The surface this binder covers is a stretch of β-strands and their bordering loops on a bacterial VOC family protein. It mixes aromatic and aliphatic side chains with histidines and acidic residues.

The target sequence: MARMGNPVVHFEVGCRDKDRSAKFFSDCFGWEAGPYHDLAKSLTPGGDSIDGHVTALGHEPHNYVLFYIEVEDIAAALEKVTAEGGAAHIGPLEIPGDGRSFAWFKDPDGNMLGLITPKAD

The starting minibinder, 94 residues long: MEKVEYERIGGFDFYLVFDDDEDDEDDDELEVRLLYNGKLVFRRKFLKESGVTAETVERFLEQIEQIMDQLKDQSPETIVRILERLFSVLAMVQ

Folding the sequences together gives this model.
């Protein structure tokens, strides 16, 4: 049998202030922080870690943590999510210019999480 | 010279504002403005370094239009929050 589970490949942390949040993780844990977009800062923990970002969207909930699970077929994954007591929330949507697609779903306890397709090599 | 492109999706007005001065290499700002009932409900600037262009946003809006039925039972306030979060995904193209 091939791979037993789909990996987590990215994380996202909600915040009220992207620069303050990025500095917090940098000062506490030595993570590198860099540009991402006007509402977010990248976080690079280093080593074999996945990377992520903090985002200040300016609305509630401002505090959240989500991660993105890599899947080959988002529609098929969302069918499994729904069959197992979760719910699709948004997507699938293609990311223009990237070649990947993503979606957001809720698990049975209401946690919002993400799905994303693999990067092309 | 400032250009404005416009599209209406699901009762929301989207304005794409950018400088299309072909002789000016500094026309690198693109701004999306979202209005509801004539009132600005959010705006988002994309710097040249982000790689986000008017075409990028236009293609993204086409996909948002396709999913608007999934949002029809949500309040306008909730839809605005969802849309703002969706636009943050464009930066994941890093």
């Amino acid at each position: 049998m091939a791979r037993m589970g789909n990996p987590v490949v990215h994380f996202e942390v909600g915040c009220r202030d992207k620069d303050r949040s990025a500095k917090f993780f940098s000062d506490c844990f030595g993570w590198e922080a860099g540009p991402y977009h006007d509402l977010a800062k990248s976080l690079t923990p280093g080593g074999d870690s996945i990377d992520g970002h903090v985002t200040a969207l300016g609305h509630e909930p401002h505090n959240y943590v989500l991660f993105y699970i890599e899947v080959e077929d988002i529609a098929a994954a969302l069918e499994k999510v729904t069959a197992e007591g979760g719910a699709a929330h948004i997507g699938p949507l293609e990311i223009p210019g990237d070649g990947r697609s993503f979606a957001w779903f809720k698990d049975p306890d209401g946690n919002m999480l993400g799905l994303i397709t693999p990067k092309a090599d | 010279m400032e250009k404005v492109e416009y599209e209406r999706i699901g009762g929301f007005d989207f304005y794409l504002v950018f400088d299309d001065d072909e002789d000016d290499e500094d026309d690198d700002e693109l701004e999306v403005r979202l209005l509801y009932n004539g009132k600005l409900v959010f705006r988002r600037k994309f710097l040249k370094e982000s790689g986000v262009t008017a075409e990028t946003v236009e293609r993204f809006l086409e996909q948002i239009e396709q999913i608007m039925d999934q949002l029809k039972d949500q309040s306008p306030e909730t839809i605005v929050r969802i849309l703002e979060r969706l636009f943050s995904v464009l930066a994941m193209v890093q």

Every structure here is computed, and each verdict on binding is a prediction from a modelled interface, not a measurement.

At the start, binder helix 1 lies along target I90, L93 and P96. Helix 2 crosses target F102 and W104, and strand 4 meets the target loop at H37 to L39. Every swap is made in the binder and compared with the parent sequence, meaning the best design so far.

The variant with Q70L and R85Y has lower predicted affinity than the parent sequence. In the parent, Q70 on helix 1 only grazes target H89 to G91, while R85 on helix 2 rests against target L57, Y64 and W104. The variant cannot be placed reliably. A rigid tyrosine may fit poorly where flexible arginine lay, but either swap could be responsible.

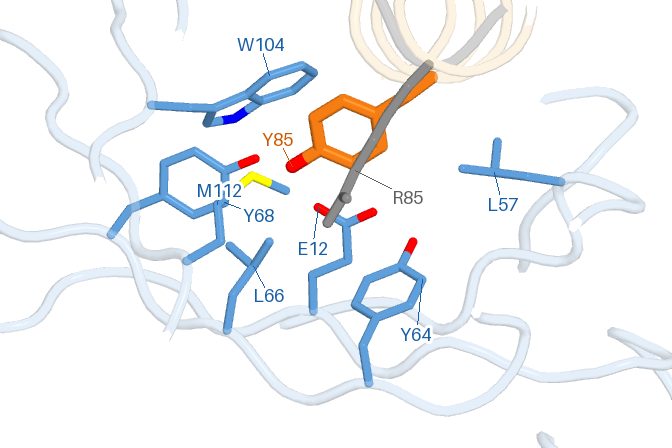
R85Y laid onto the parent's pose near target E12, L57, Y64 and W104, with the old side chain gray, the new one orange and target residues blue. Here and below, any dashes link polar atoms that lie close in one sampled model; some don't hold up in repeat predictions, and the text doesn't count them.

Predicted binding with L86K and V89T trails that of the parent sequence. Both original residues, on helix 2, press against target F102 and W104, with L86 also reaching L93 and V89 reaching I95. No dependable pose emerges. Burying a charge and a hydroxyl against this nonpolar patch is probably costly, though their effects cannot be separated.

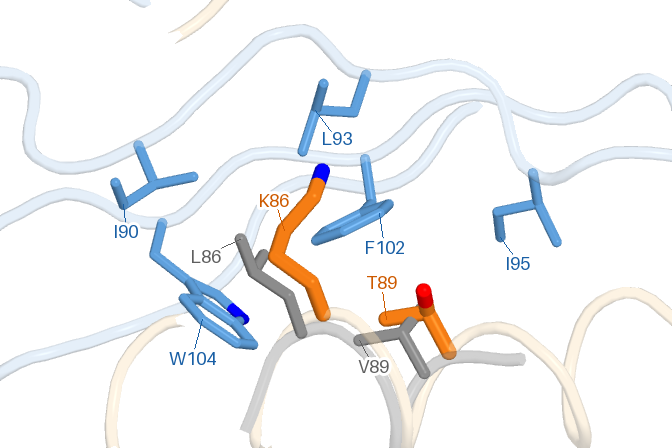
L86K and V89T laid onto the parent's pose near target L93, I95, F102 and W104.

For K45R, the prediction is a neutral change. Lysine and arginine at this strand 4 position both make a backbone hydrogen bond to target D38. A main-chain bond should tolerate so conservative a swap.

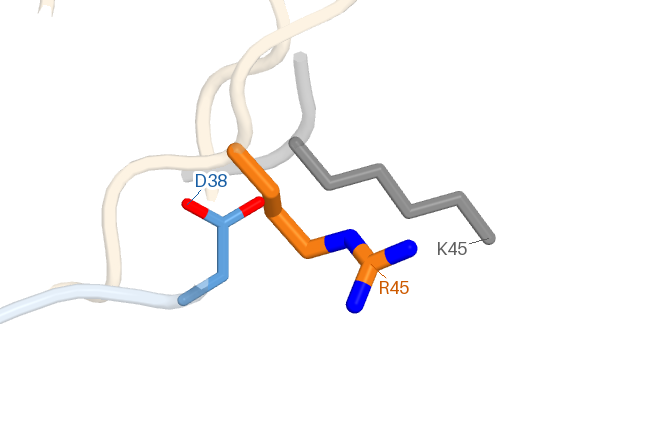
K45R beside target D38.

Variant R85K has a predicted affinity similar to the parent's. The lysine on helix 2 keeps target W104, gives up L57 and Y64, and forms a salt bridge with E12. The new charge pair may offset the lost packing.

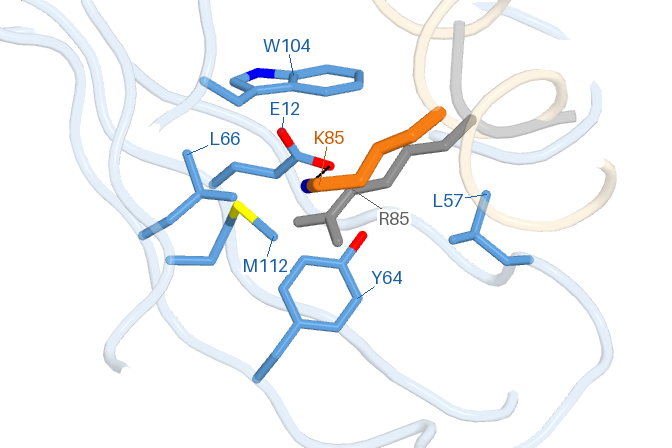
R85K among target E12, L57, Y64 and W104.

Modelled binding by R81L resembles that of the parent sequence. On helix 2, leucine leans on target H59 just as arginine does, so this contact does not seem to need a positive charge.

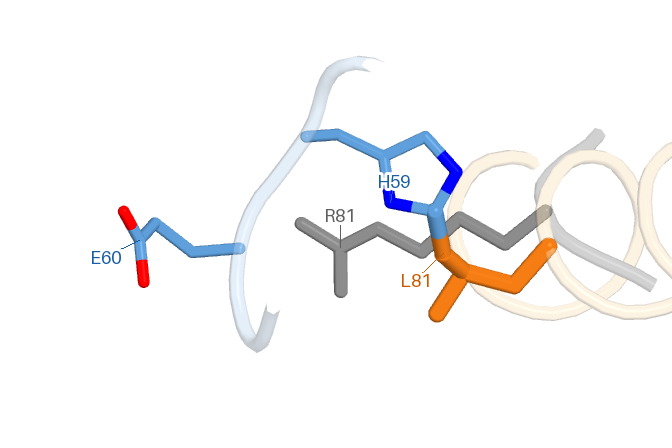
R81L beside target H59 and E60.

Q63E is predicted to be an improvement and becomes the parent sequence. Like glutamine, the glutamate on helix 1 lies against target L93 and E94 and hydrogen-bonds to the E94 backbone, but it also brings a like charge near E94. The local contacts therefore do not explain the gain. It may come from shifts elsewhere, as binder Q70 now bonds to the backbone of target G91, and binder E84 to target H59.

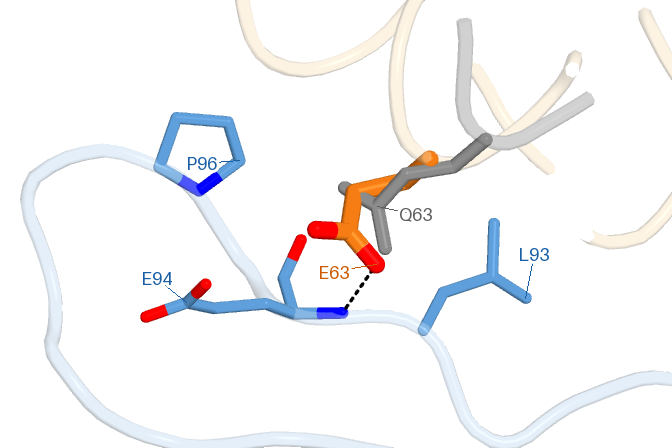
Q63E near target L93, E94 and P96.

With F60N and I67S, expected affinity is far lower than the parent's. On helix 1, F60 covers target P96 and F102, and I67 meets target L93. The variant yields no trustworthy pose. Together, the smaller polar residues probably strip the helix of its hydrophobic footing.

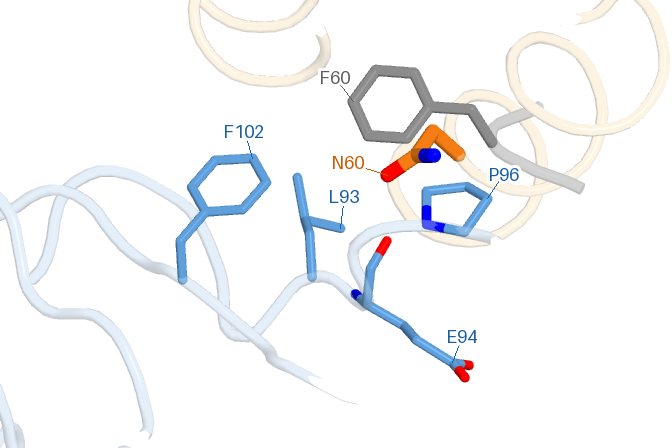
F60N with target L93, E94, P96 and F102.

Predicted binding with L30V and S88D far surpasses that of the parent sequence, and both swaps are carried forward. Position 30, on strand 3, has no lasting target contact before or after. On helix 2, S88 only brushes the target, whereas D88 hydrogen-bonds to target H37, H53 and T55 and makes a backbone hydrogen bond to Y36. A short carboxylate suits these potential donors. It also approaches the like charge of target E12, which a new salt bridge from binder R85 may offset. The contacts point toward D88, although this variant cannot exclude a contribution from V30.

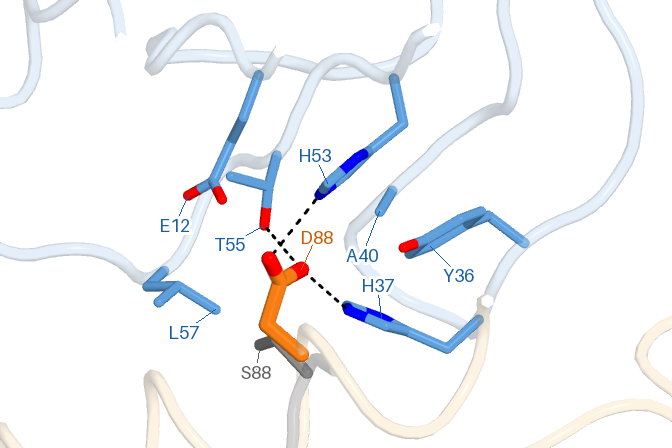
S88D among target E12, Y36, H37, H53 and T55.

The forecast for K45Q with M92A is a setback. In the parent, K45 on strand 4 lies against target D38 and bonds to it through the backbone, while the glutamine hardly reaches it. On helix 2, M92 nestles against target H10 and Y68, but the short alanine touches Y36 instead. Either loss could account for the decline.

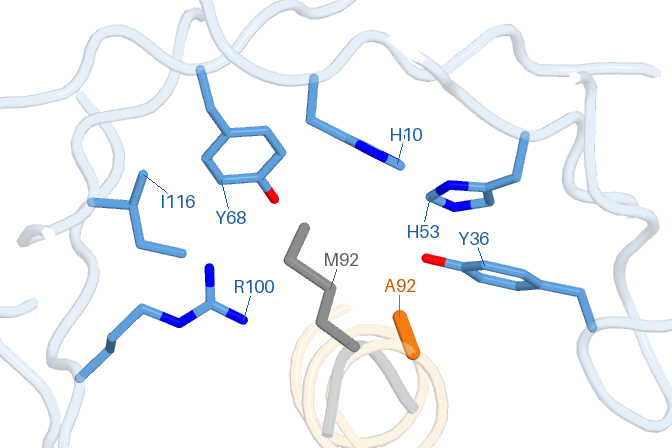
M92A near target H10, Y36 and Y68.

The variant with L71Q and D88P has far lower predicted affinity than the parent, and its placement is uncertain. Glutamine replaces a helix 1 leucine that rests on target I90. Proline removes the carboxylate that bonds to target H37, H53 and T55, and may also distort helix 2. Both are plausible causes.

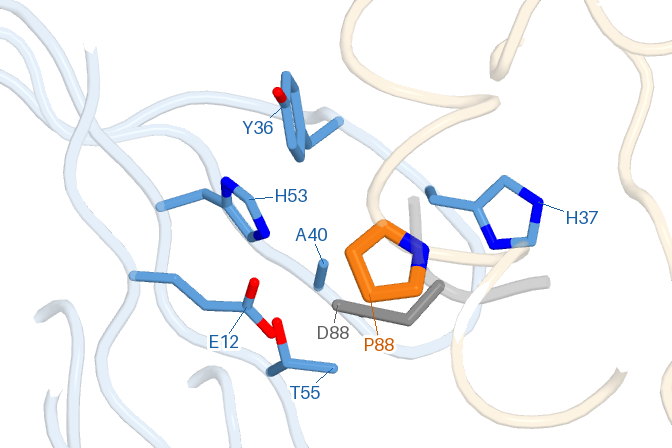
D88P near target Y36, H37, H53 and T55.

Computed binding by R59K is comparable to that of the parent sequence. Either side chain lies from helix 1 against target P96, probably because both offer the proline ring a similar aliphatic stem.

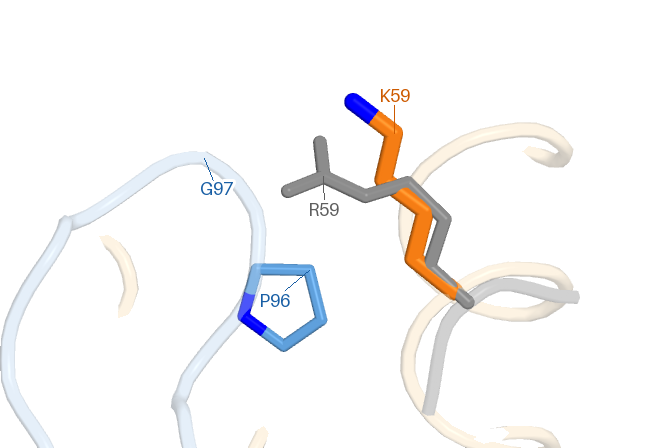
R59K beside target P96 and G97.

Combining E84Q and M92R on helix 2 brings a predicted setback. E84 touches target L57 and H59 and hydrogen-bonds to H59, whereas Q84 bonds to the L57 backbone. R92 trades methionine's contacts with target H10 and Y68 for packing and a hydrogen bond at Y36, and brings a positive charge near target R100. The salt bridge from binder R85 to target E12 also disappears. Both variants that replace M92 lose ground, which suggests methionine is useful, but each includes a second swap.

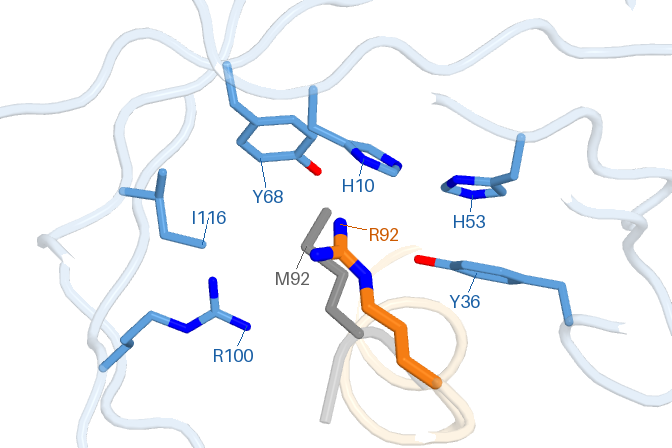
M92R near target H10, Y36, Y68 and R100.

Variant D88I has far lower modelled affinity than the parent sequence. Isoleucine on helix 2 touches target H37 and L39 but cannot make the side-chain hydrogen bonds to H37, H53 and T55. Strand 4 also loses some of its hold on target H37 and D38. Because this swap stands alone, it shows that position 88 matters in the model, and suggests that nonpolar contact cannot replace the polar network.

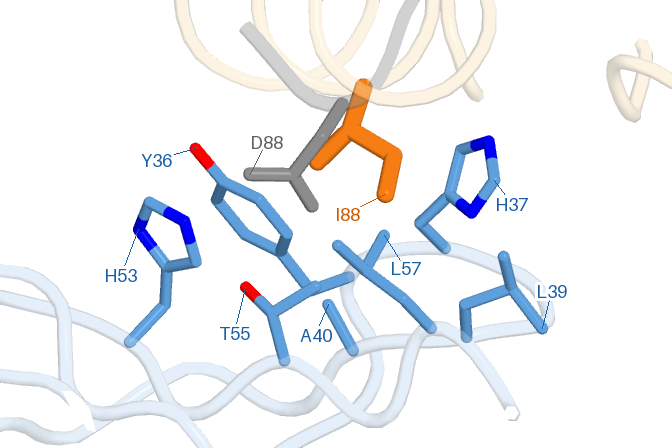
D88I among target H37, L39, H53 and T55.

Predicted binding by R44I surpasses that of the parent, and this variant becomes the parent sequence. On strand 4, isoleucine keeps arginine's contacts with target H37 and L39 but gives up its salt bridge to D38. Binder R43 takes over that bridge, and binder F42 now meets target L39. A β-branched hydrophobic residue may suit both the strand and the nearby leucine, while a neighbour supplies the charge.

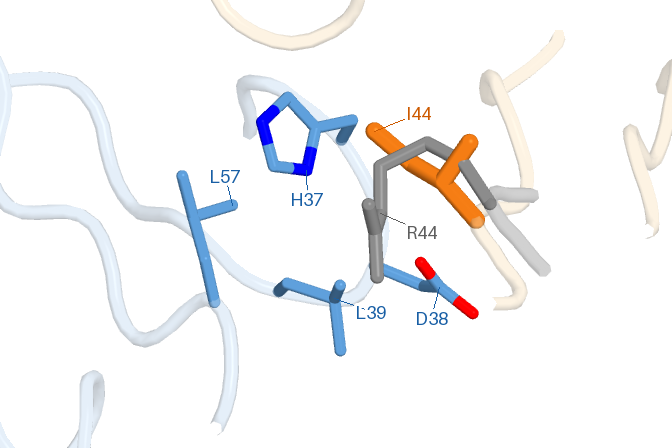
R44I near target H37, D38 and L39.

Y15Q with V93S amounts to a neutral change in the prediction. Position 15, on strand 2, stays clear of the target. In the loop after helix 2, V93 only skims target I95, P96 and D98, while serine settles against D98. These peripheral positions appear tolerant of polar residues.

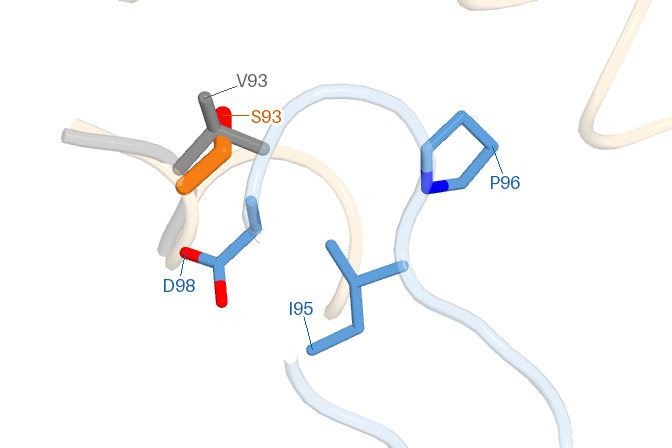
V93S near target I95, P96 and D98.

Variant L47F is expected to have about the parent's affinity. In the loop after strand 4, leucine touches target H37, and the larger phenylalanine spreads along target P35 to D38. Wider contact with this loop brings no clear predicted gain.

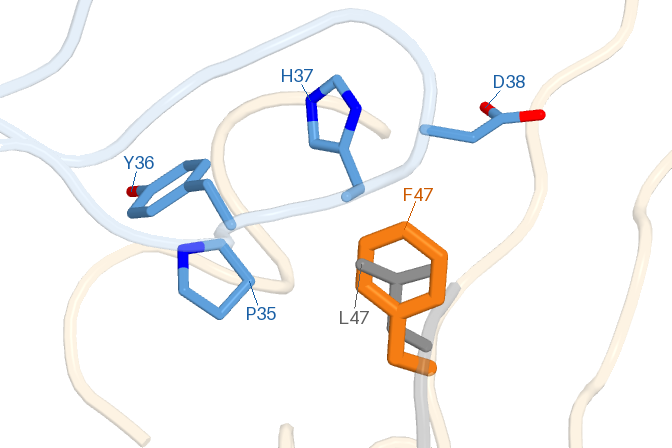
L47F along target P35, Y36, H37 and D38.

Modelled binding with R81V and D88Q, both on helix 2, falls far behind that of the parent sequence. V81 still touches target H59 but loses arginine's hydrogen bond to the target E60 backbone. Q88 keeps the bond to target T55 and loses those to H37 and H53, and binder R85 no longer pairs with target E12. Since position 81 tolerated leucine, Q88 is the likelier cause. A longer, neutral amide seems a poor substitute for aspartate.

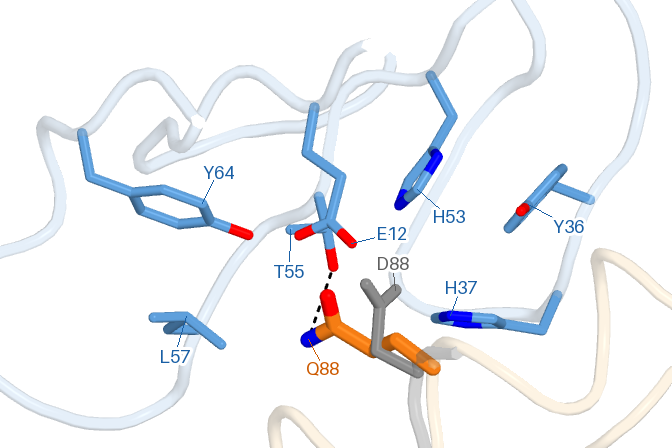
D88Q among target E12, H37, H53 and T55.

For R81A, the computed result is a neutral change. Even alanine on helix 2 keeps contact with target H59, and losing the bond to the target E60 backbone seems to cost little. This supports the inference that the previous decline came mainly from position 88.

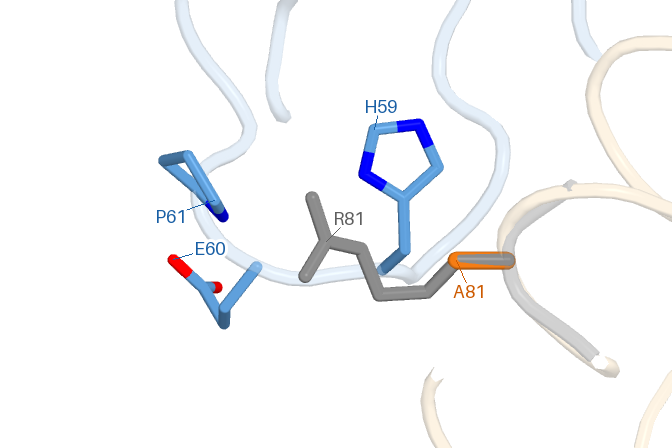
R81A beside target H59, E60 and P61.

Variant K3R has a predicted affinity close to the parent's. Neither side chain at this strand 1 position engages the target, and the charge is preserved, so little change is to be expected.

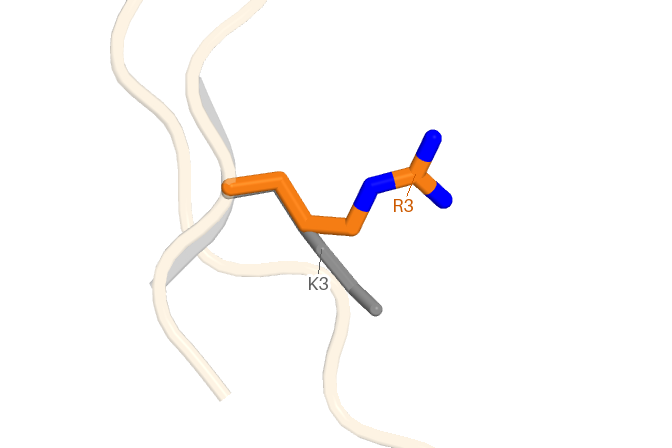
K3R, with no target residue close enough to be drawn.

The best design overall carries L30V, R44I, Q63E and S88D. It has a confidently modelled interface and is predicted to bind far better than the starting design.

Its sequence: MEKVEYERIGGFDFYLVFDDDEDDEDDDEVEVRLLYNGKLVFRIKFLKESGVTAETVERFLEEIEQIMDQLKDQSPETIVRILERLFDVLAMVQ

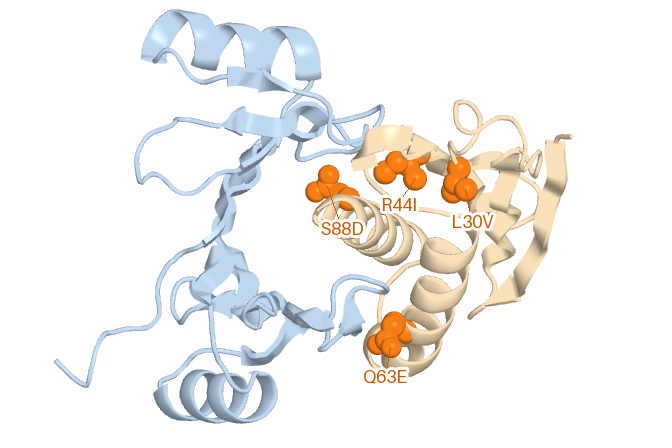
The whole final complex, with the target pale blue, the binder pale orange and side chains that differ from the start as orange spheres.

The predictions favor a binder that pairs a precise polar anchor with hydrophobic cover. The anchor is aspartate at binder position 88, hydrogen-bonded to target H37, H53 and T55, with arginine at 85 pairing with target E12 nearby. The cover comes from binder F60, I67, L86 and V89 over target L93, P96, F102 and W104, and from M92 against target H10 and Y68, although the evidence for these comes from paired swaps.

Along target H37 to L39, the models favor isoleucine at binder position 44, with R43 providing the salt bridge and K45 the backbone bonds to D38. They also prefer glutamate to glutamine at binder position 63, for reasons that remain unclear. Binder positions 3, 15, 47, 59, 81 and 93 tolerate the swaps tried. What the predictions discourage is replacing D88, putting polar or charged residues over the hydrophobic patch and, less certainly, shortening M92 or making it positive beside target R100.